# Shaping a nanobody against a DUF2283 protein

A tyrosine on a loop is the only aromatic residue in a site otherwise rich in acidic side chains and short stretches of hydrophobic strand. The site belongs to the target, a DUF2283 domain-containing protein from candidate division MSBL1, and the binder is a nanobody. Every structure and binding effect described here is computed, and none is measured.

The target sequence, possibly one domain of the protein: MRITYDSEANALNIRFQEGEYEKSREVSEGIIIDYSKNEEIMSIEILDADEKISPKTIESITTPSAAKSTA

The starting nanobody: QVQLVESGGGLVQAGDSLRVSCAGSGFISRRNPLGWFRQAPGKEREFVASINIGGNTLYADSVRGRFTISRDNAESMMYLQMNSLKPEDTAVYYCAAEKDVRGLSKDEEDYEYWGQGTQVTVSS

The predicted pose of the binder on its target:
């Protein structure tokens, strides 16, 4: 599973697996699920992410390491 | 405002490879799905490939396995790597951005923003 955030686009992407993309479904405003031809979930796209998820949480899940004492 | 500028077109021989690029600007070009279309002389513009911000891709059957679309979000660039080129790939290639962020579409009408096009010519 890979999580990426584009701060300029304000979009969070959660990729569960690779596959052959078939379609997407917007399950609520700005939350989009991408499906494979096998009807498996490939990814979730969260638009306007900092309006839905706290900035602190976004920083936490997208920053691999920020510990001052161990770096 | 969205600006899309294609580059990298040229004349190549059948069997060659060529990469075309699309430089994007504005919030839409970074957030929304991007695609490549092409138009040969006297024909309708047709879908080639598309990619969303998360890297999901969709290809026309005629190019699947030969073309690879990619996207560099940090540089606001989109690329189309075209391998095993055939004379029937000769066209003006356009990059485009979808109006909305709903899913990848093969339909030209779902794309609102367009570049000026770059010519790709494949000689036999």
């Amino acid at each position: 599973m890979r999580i990426t955030y584009d701060s300029e686009a304000n979009a969070l992407n959660i990729r569960f697996q690779e596959g052959e993309y078939e379609k997407s479904r917007e399950v609520s405003e700005g939350i989009i699920i991408d499906y494979s031809k096998n009807e498996e979930i490939m990814s979730i796209e969260i638009l306007d992410a900092d309006e839905k998820i706290s900035p602190k949480t976004i920083e936490s899940i997208t920053t691999p390491s920020a510990a001052k004492s161990t770096a | 405002q969205v600006q899309l500028v294609e580059s990298g077109g040229g004349l190549v021989q059948a069997g060659d490879s060529l990469r075309v690029s699309c430089a994007g600007s504005g919030f839409i070009s970074r957030r929304n799905p991007l695609g490549w279309f092409r138009q040969a002389p006297g024909k309708e513009r047709e879908f080639v490939a598309s990619i969303n911000i998360g890297g999901n891709t969709l290809y026309a059957d005629s190019v699947r396995g030969r073309f690879t679309i990619s996207r560099d979000n940090a540089e606001s660039m989109m690329y189309l790597q075209m391998n095993s080129l055939k004379p029937e790939d000769t066209a003006v290639y356009y990059c485009a951005a979808e109006k909305d962020v709903r899913g990848l579409s093969k339909d030209e009408e779902d794309y609102e923003y367009w570049g000026q096009g770059t010519q790709v010519t494949v000689s036999s």

Numbering runs sequentially along each chain and follows no antibody scheme. Substitutions are always in the binder. Each mutant is built on and compared with the best design so far, and is discarded unless said to be kept.

## CDR2, CDR3 and the target's strands

What follows from p.Asn52Ser + p.Gly54Gln, when Asn52 hydrogen-bonds to the target's Glu45 and the Gly54 backbone to its Arg15? The mutant is predicted to bind far worse. It has no reliable placement on the target. Serine may be too short to reach Glu45, though the glutamine could share the blame.

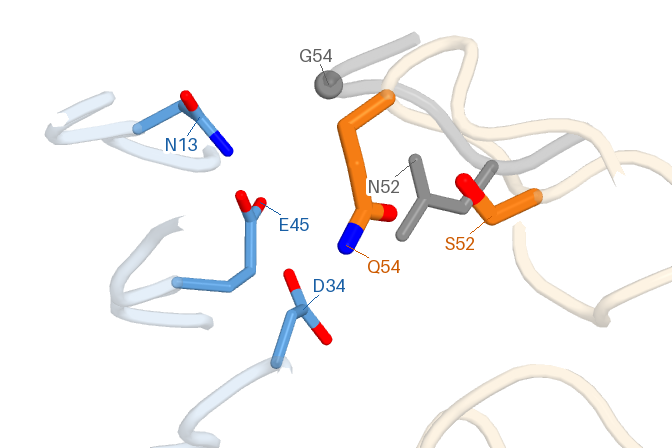
The sites of p.Asn52Ser + p.Gly54Gln with target Asn13, Asp34 and Glu45; in close-ups, old side chains are gray, new ones orange and target residues blue. Each close-up shows one of several predicted models, with close polar atoms joined by dashes; a bond that most other predictions lack is treated as absent in the text.

Gly55 grazes the target's Arg15, while Leu104 rests against its Tyr21 and bonds to it through the backbone. How does p.Gly55Asp + p.Leu104Pro fare? It comes out behind in the prediction. The docking becomes uncertain, perhaps because both substitutions restrict the shapes a loop can adopt.

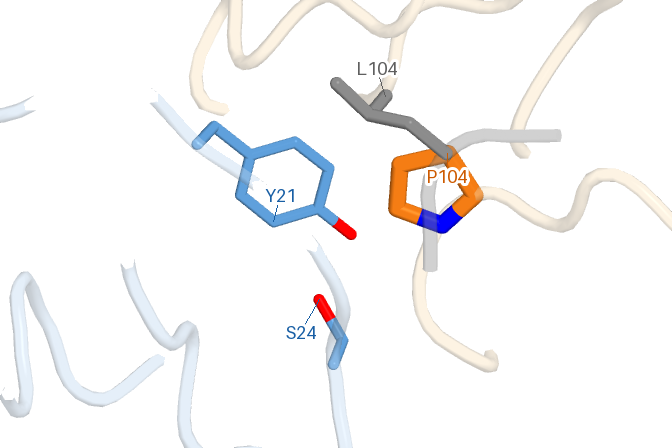
The p.Leu104Pro site with target Tyr21 and Ser24.

What about p.Gly54Phe + p.Arg102Lys, where Gly54 offers only its backbone bond and Arg102 forms a salt bridge with the target's Glu26? The pair is predicted to strengthen binding and is kept as the best design so far. Phe54 lies across target Ala11, Leu12, Asn13 and Glu45, and Lys102 preserves the bridge. Binder Asn56 gains a hydrogen bond to Glu45, although Phe27, Arg31 and Asn56 lose packing against target Ala9, Leu47 and Asp34, respectively. Covering strand surface with a ring plausibly explains the gain, but neither substitution is tested alone.

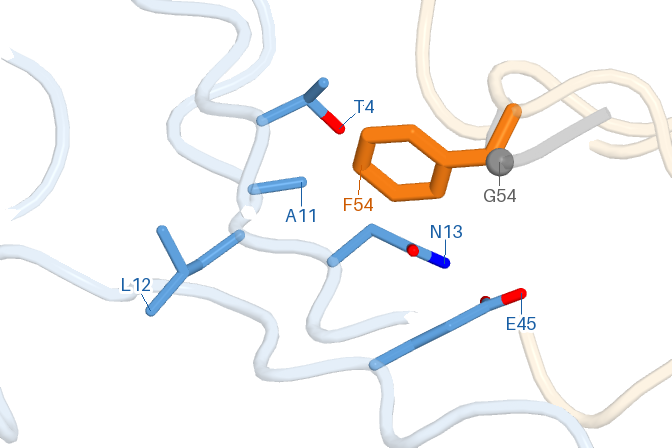
The p.Gly54Phe site with target Thr4, Ala11, Leu12, Asn13 and Glu45.

## The acidic loops and the polar center

Arg31 in CDR1 pairs with the target's Asp48, and Thr57 only brushes its Tyr21. What is the effect of p.Arg31Gly + p.Thr57Asn? The mutant is a poorer predicted binder. Gly31 hardly reaches target Ala9, and Asn57 stays as peripheral as threonine, so the missing salt bridge is the likelier cost.

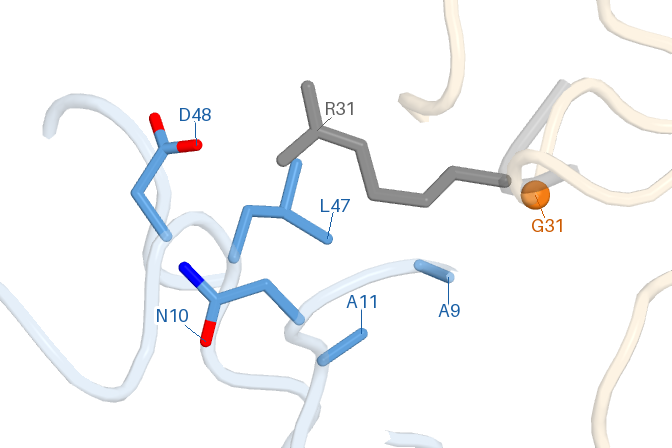
The p.Arg31Gly site with target Ala9, Leu47 and Asp48.

Asn56 hydrogen-bonds to target Arg15, Asp34 and Glu45, and both it and Leu104 lean on Tyr21. Where does p.Asn56Ser + p.Leu104Thr land? It comes out far behind in the prediction. No convincing complex emerges. A short hydroxyl side chain probably cannot replace an amide that both donates and accepts hydrogen bonds over a longer reach, and threonine offers Tyr21 less nonpolar surface.

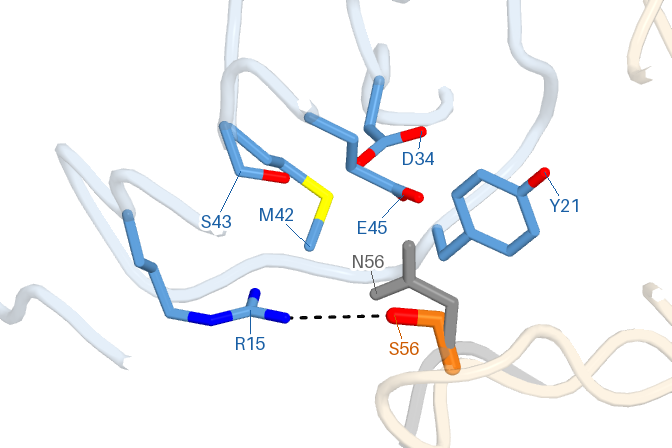
The p.Asn56Ser site with target Arg15, Tyr21, Asp34 and Glu45.

How does the interface respond to p.Asn52Met + p.Phe54Val, which replaces both the amide bonded to the target's Glu45 and the ring lying on its strands? The change is computed to be highly unfavorable. The binder's position is left unresolved. Methionine cannot donate the hydrogen bond and valine covers less than phenylalanine, so either could be responsible.

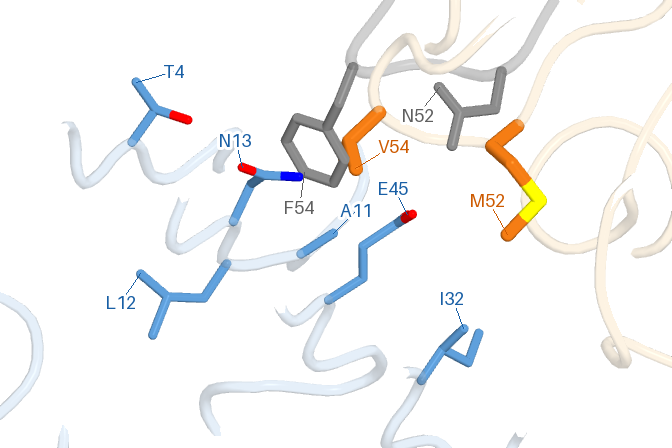
The sites of p.Asn52Met + p.Phe54Val with target Ala11, Leu12, Asn13 and Glu45.

Arg30 lies against target Glu8 and Ala9 and forms a salt bridge with Glu8, while Arg31 pairs with Asp48. What does p.Arg30Lys + p.Arg31Asn do? It is predicted to weaken binding greatly. Lys30 only skims its neighbors, and Asn31 settles on Ala9. Both bridges vanish, suggesting that a positive charge at position 30 may not suffice without arginine's reach and broad tip.

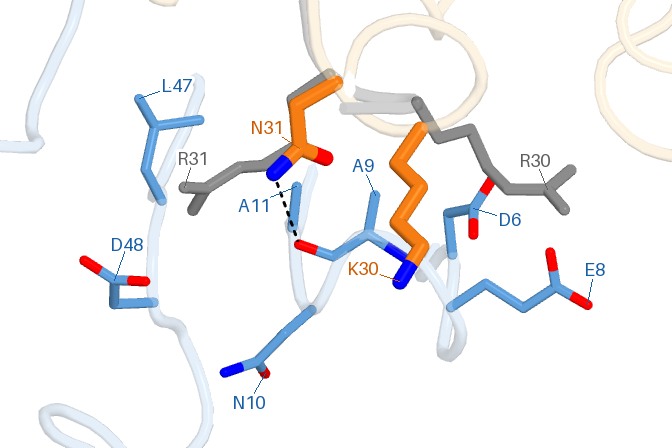
The sites of p.Arg30Lys + p.Arg31Asn with target Asp6, Glu8, Ala9 and Asp48.

And p.Arg31Val + p.Leu58Ile, which alters the partner of the target's Asp48 and a leucine resting on its Tyr21? This mutant is predicted to bind worse. Val31 finds target Leu47, and Ile58 still meets Tyr21. The new hydrophobic contact apparently does not repay the lost charge pair.

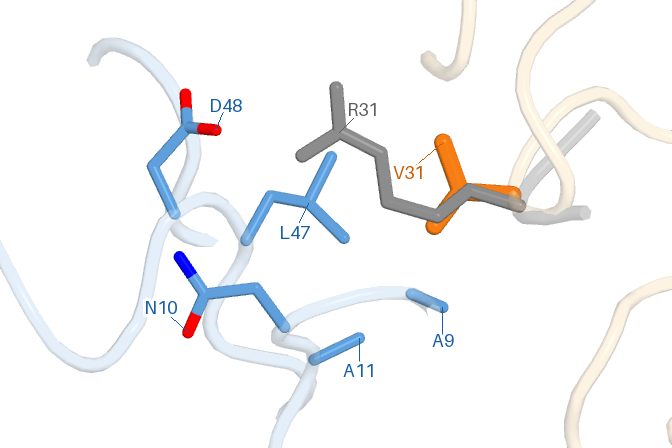
The p.Arg31Val site with target Ala9, Leu47 and Asp48.

With Asn52 bonded to the target's Glu45 and Gly103 just grazing its Tyr21 and Ser24, how does p.Asn52Gly + p.Gly103Asp compare? It is a much poorer predicted binder. Asp103 touches Ser24, but Gly52 makes no lasting contact, and binder Asn56 also lets go of Glu45. Asn52 may therefore help organize the neighboring hydrogen bonds, while an added negative charge probably suits this acidic surface poorly.

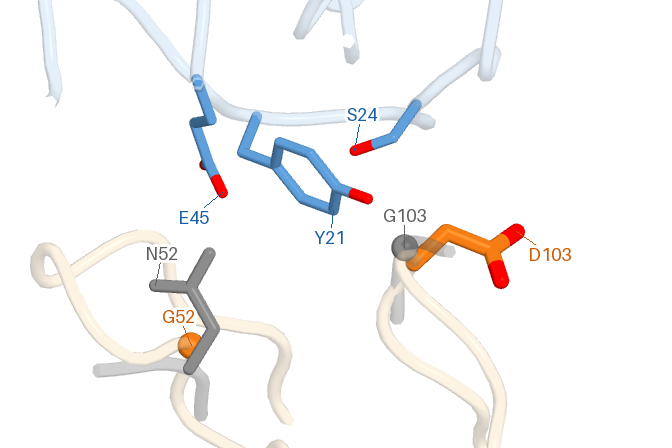
The sites of p.Asn52Gly + p.Gly103Asp with target Tyr21, Ser24 and Glu45.

What happens with p.Arg30Leu + p.Ile53Pro, given that Arg30 pairs with the target's Glu8 and Ile53 sits against its Asp6? Binding is predicted to weaken sharply. No dependable arrangement of the two proteins is found. Leucine cannot complement the acidic loop, and proline may distort CDR2.

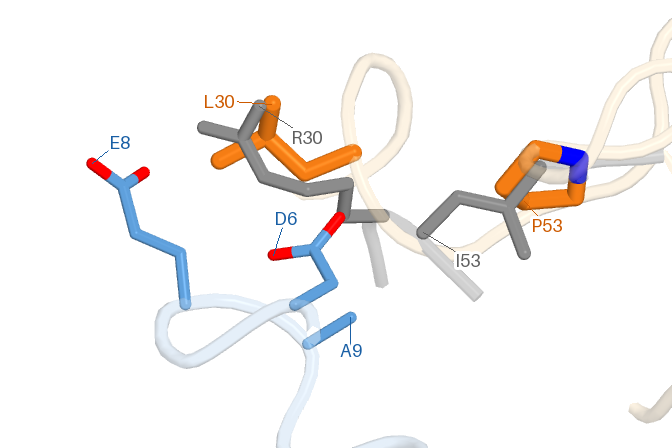
The sites of p.Arg30Leu + p.Ile53Pro with target Asp6, Glu8 and Ala9.

## Around the target's Tyr21 and Ile32

Asn56 bonds to target Arg15, Asp34 and Glu45, and flanks Tyr21 along with Leu104. How does p.Asn56Gln + p.Leu104Phe perform? The prediction puts it behind. Gln56 bonds instead to target Asn13, Tyr21 and Ser43, while Phe104 contacts Tyr21 and Asp34 and makes a backbone bond to Ser24. Elsewhere, binder Leu58 and Lys106 reach target Glu22, binder Asp61 pairs with target Lys37, and Ile53 leaves Asp6. The larger side chains seem to shift the interface, and the new contacts may not compensate for the original hydrogen bonds.

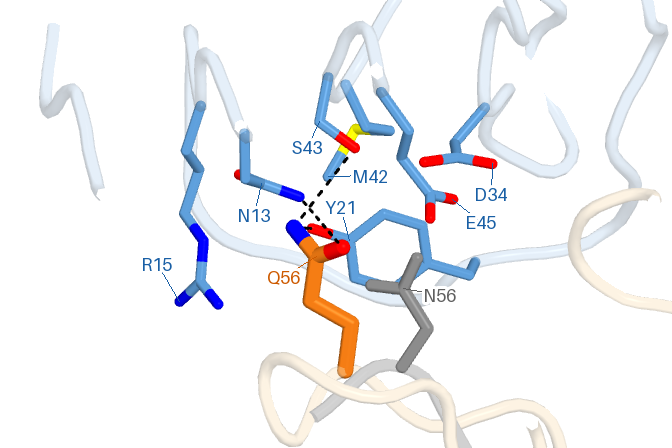
The p.Asn56Gln site with target Asn13, Arg15, Tyr21, Asp34, Ser43 and Glu45.

What of p.Phe54Ile + p.Leu104Phe, which takes the ring off the target's Ala11 to Asn13 stretch and replaces the leucine on its Tyr21? The mutant is predicted to bind much worse. Its docking is indeterminate. Phe104 allowed a defined complex in the previous mutant, so suspicion falls on Ile54, which, like valine, may mimic a flat ring poorly.

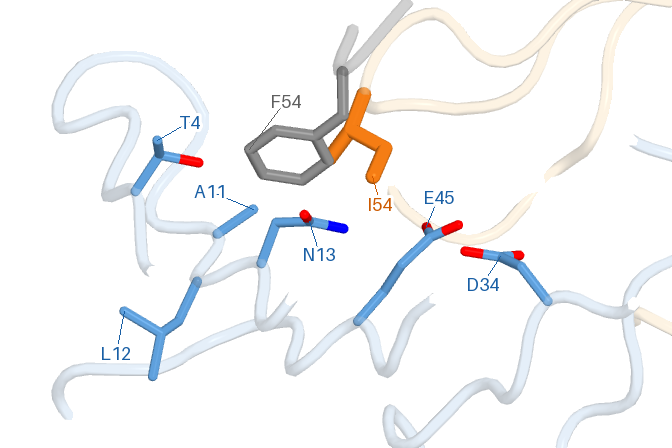
The p.Phe54Ile site with target Ala11, Leu12, Asn13 and Glu45.

Arg30 bridges to the target's Glu8, and Gly103 sits at the fringe of its Tyr21 and Ser24. What results from p.Arg30His + p.Gly103Leu? The pair is computed to be strongly unfavorable. His30 hydrogen-bonds to target Asp6 but forms no salt bridge, and Leu103 contacts target Ser24 and Ile32. Leu104 loses its backbone bond to Tyr21, and framework Arg64 its bridge to target Glu20. Bulk at position 103 may displace the loop, compounding the lost charge.

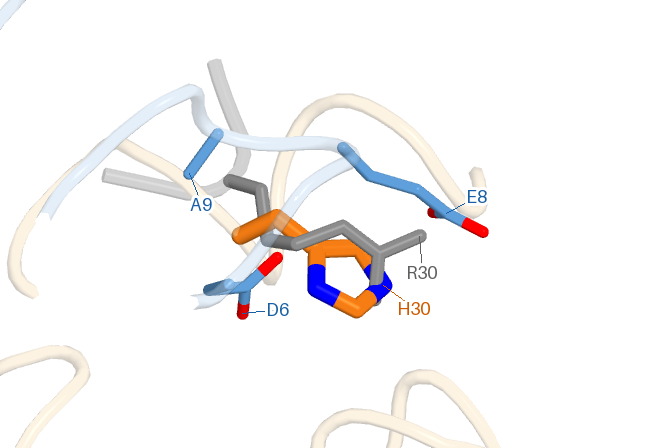
The p.Arg30His site with target Asp6, Glu8 and Ala9.

Ile53 touches the target's Asp6, and Leu104 its Tyr21. What does p.Ile53Val + p.Leu104Ile bring? It falls far behind in the prediction. The complex cannot be modelled with confidence, and the contacts do not explain so large an effect from such similar side chains.

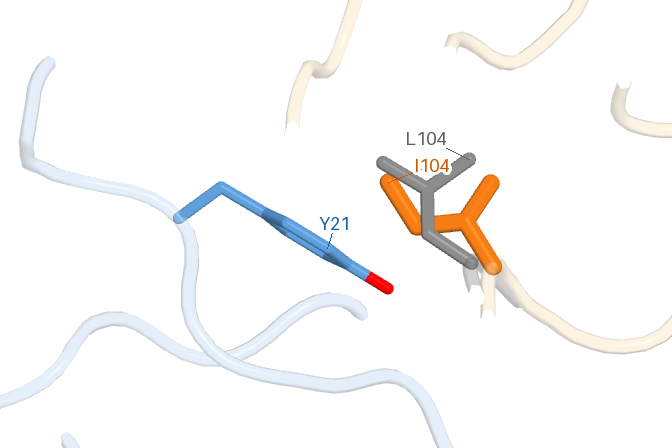
The p.Leu104Ile site with target Tyr21.

Val101 rests on the target's Leu47, along CDR3 from the Leu104 contact with Tyr21. How does p.Val101Met + p.Leu104Trp turn out? This is a far poorer predicted binder. No credible binding mode appears. Tryptophan may be too bulky beside Tyr21, but methionine's part cannot be separated.

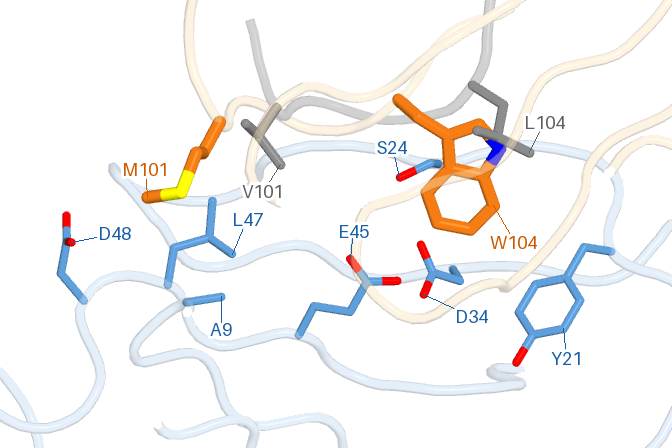
The sites of p.Val101Met + p.Leu104Trp with target Tyr21, Ser24, Glu45 and Leu47.

What comes of p.Thr57Tyr + p.Leu104Val, when Thr57 scarcely meets the target's Tyr21 and Leu104 holds it by side chain and backbone? The substitutions are predicted to weaken binding. Tyr57 remains marginal, and Val104 retains both kinds of contact. Valine may fit less snugly, though the contacts show no clear cause.

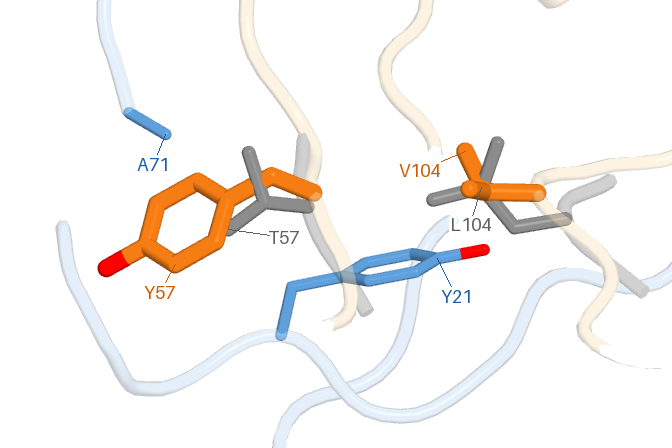
The sites of p.Thr57Tyr + p.Leu104Val with target Tyr21 and Ala71.

Thr57 lies at the edge of the target's Tyr21, and Val101 against its Leu47. How does p.Thr57His + p.Val101Tyr fare? It is predicted to bind far better and is kept. Tyr101 spreads over target Ile32, Glu45 and Leu47 and hydrogen-bonds to Glu45, while binder Phe27 regains target Ala9. His57 still only grazes Tyr21. Although not tested alone, tyrosine is the likelier contributor, since its ring suits the hydrophobic patch and its hydroxyl the adjacent carboxylate.

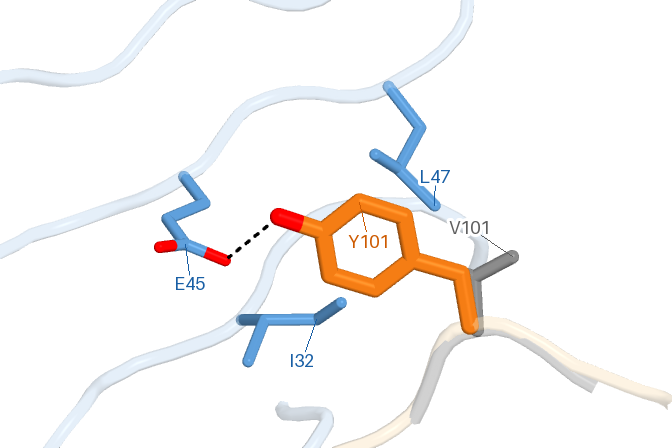
The p.Val101Tyr site with target Ile32, Glu45 and Leu47.

## The whole interface

The best design overall carries p.Gly54Phe + p.Thr57His + p.Val101Tyr + p.Arg102Lys. It is a far better predicted binder than the start, with a confidently modelled interface.

Its sequence: QVQLVESGGGLVQAGDSLRVSCAGSGFISRRNPLGWFRQAPGKEREFVASINIFGNHLYADSVRGRFTISRDNAESMMYLQMNSLKPEDTAVYYCAAEKDYKGLSKDEEDYEYWGQGTQVTVSS

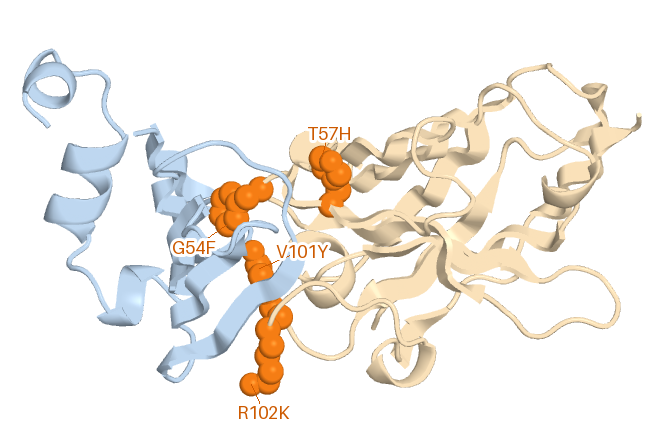
The final complex, with the target pale blue, the binder pale orange and side chains that differ from the start as orange spheres.

Because substitutions come in pairs, preferences at single positions remain inferences. The predictions favor aromatic rings over the target's strands: phenylalanine at binder position 54, across Thr4, Ala11, Leu12 and Asn13, and tyrosine at 101, over Ile32 and Leu47 and bonded to Glu45. They favor asparagine at 52 and 56 to serve the polar cluster of target Arg15, Asp34 and Glu45, and leucine at 104 against Tyr21.

Around the acidic rim, they favor arginine at binder position 30 by target Asp6 and Glu8, arginine at 31 by Asp48, and lysine or arginine at 102 by Glu26. Position 57 makes little contact whichever side chain is tried. The changes to avoid, by these predictions, are replacing the CDR1 arginines, resizing the asparagines, putting small branched side chains at 54, filling in Gly103, exchanging Leu104 and introducing proline into the contact loops.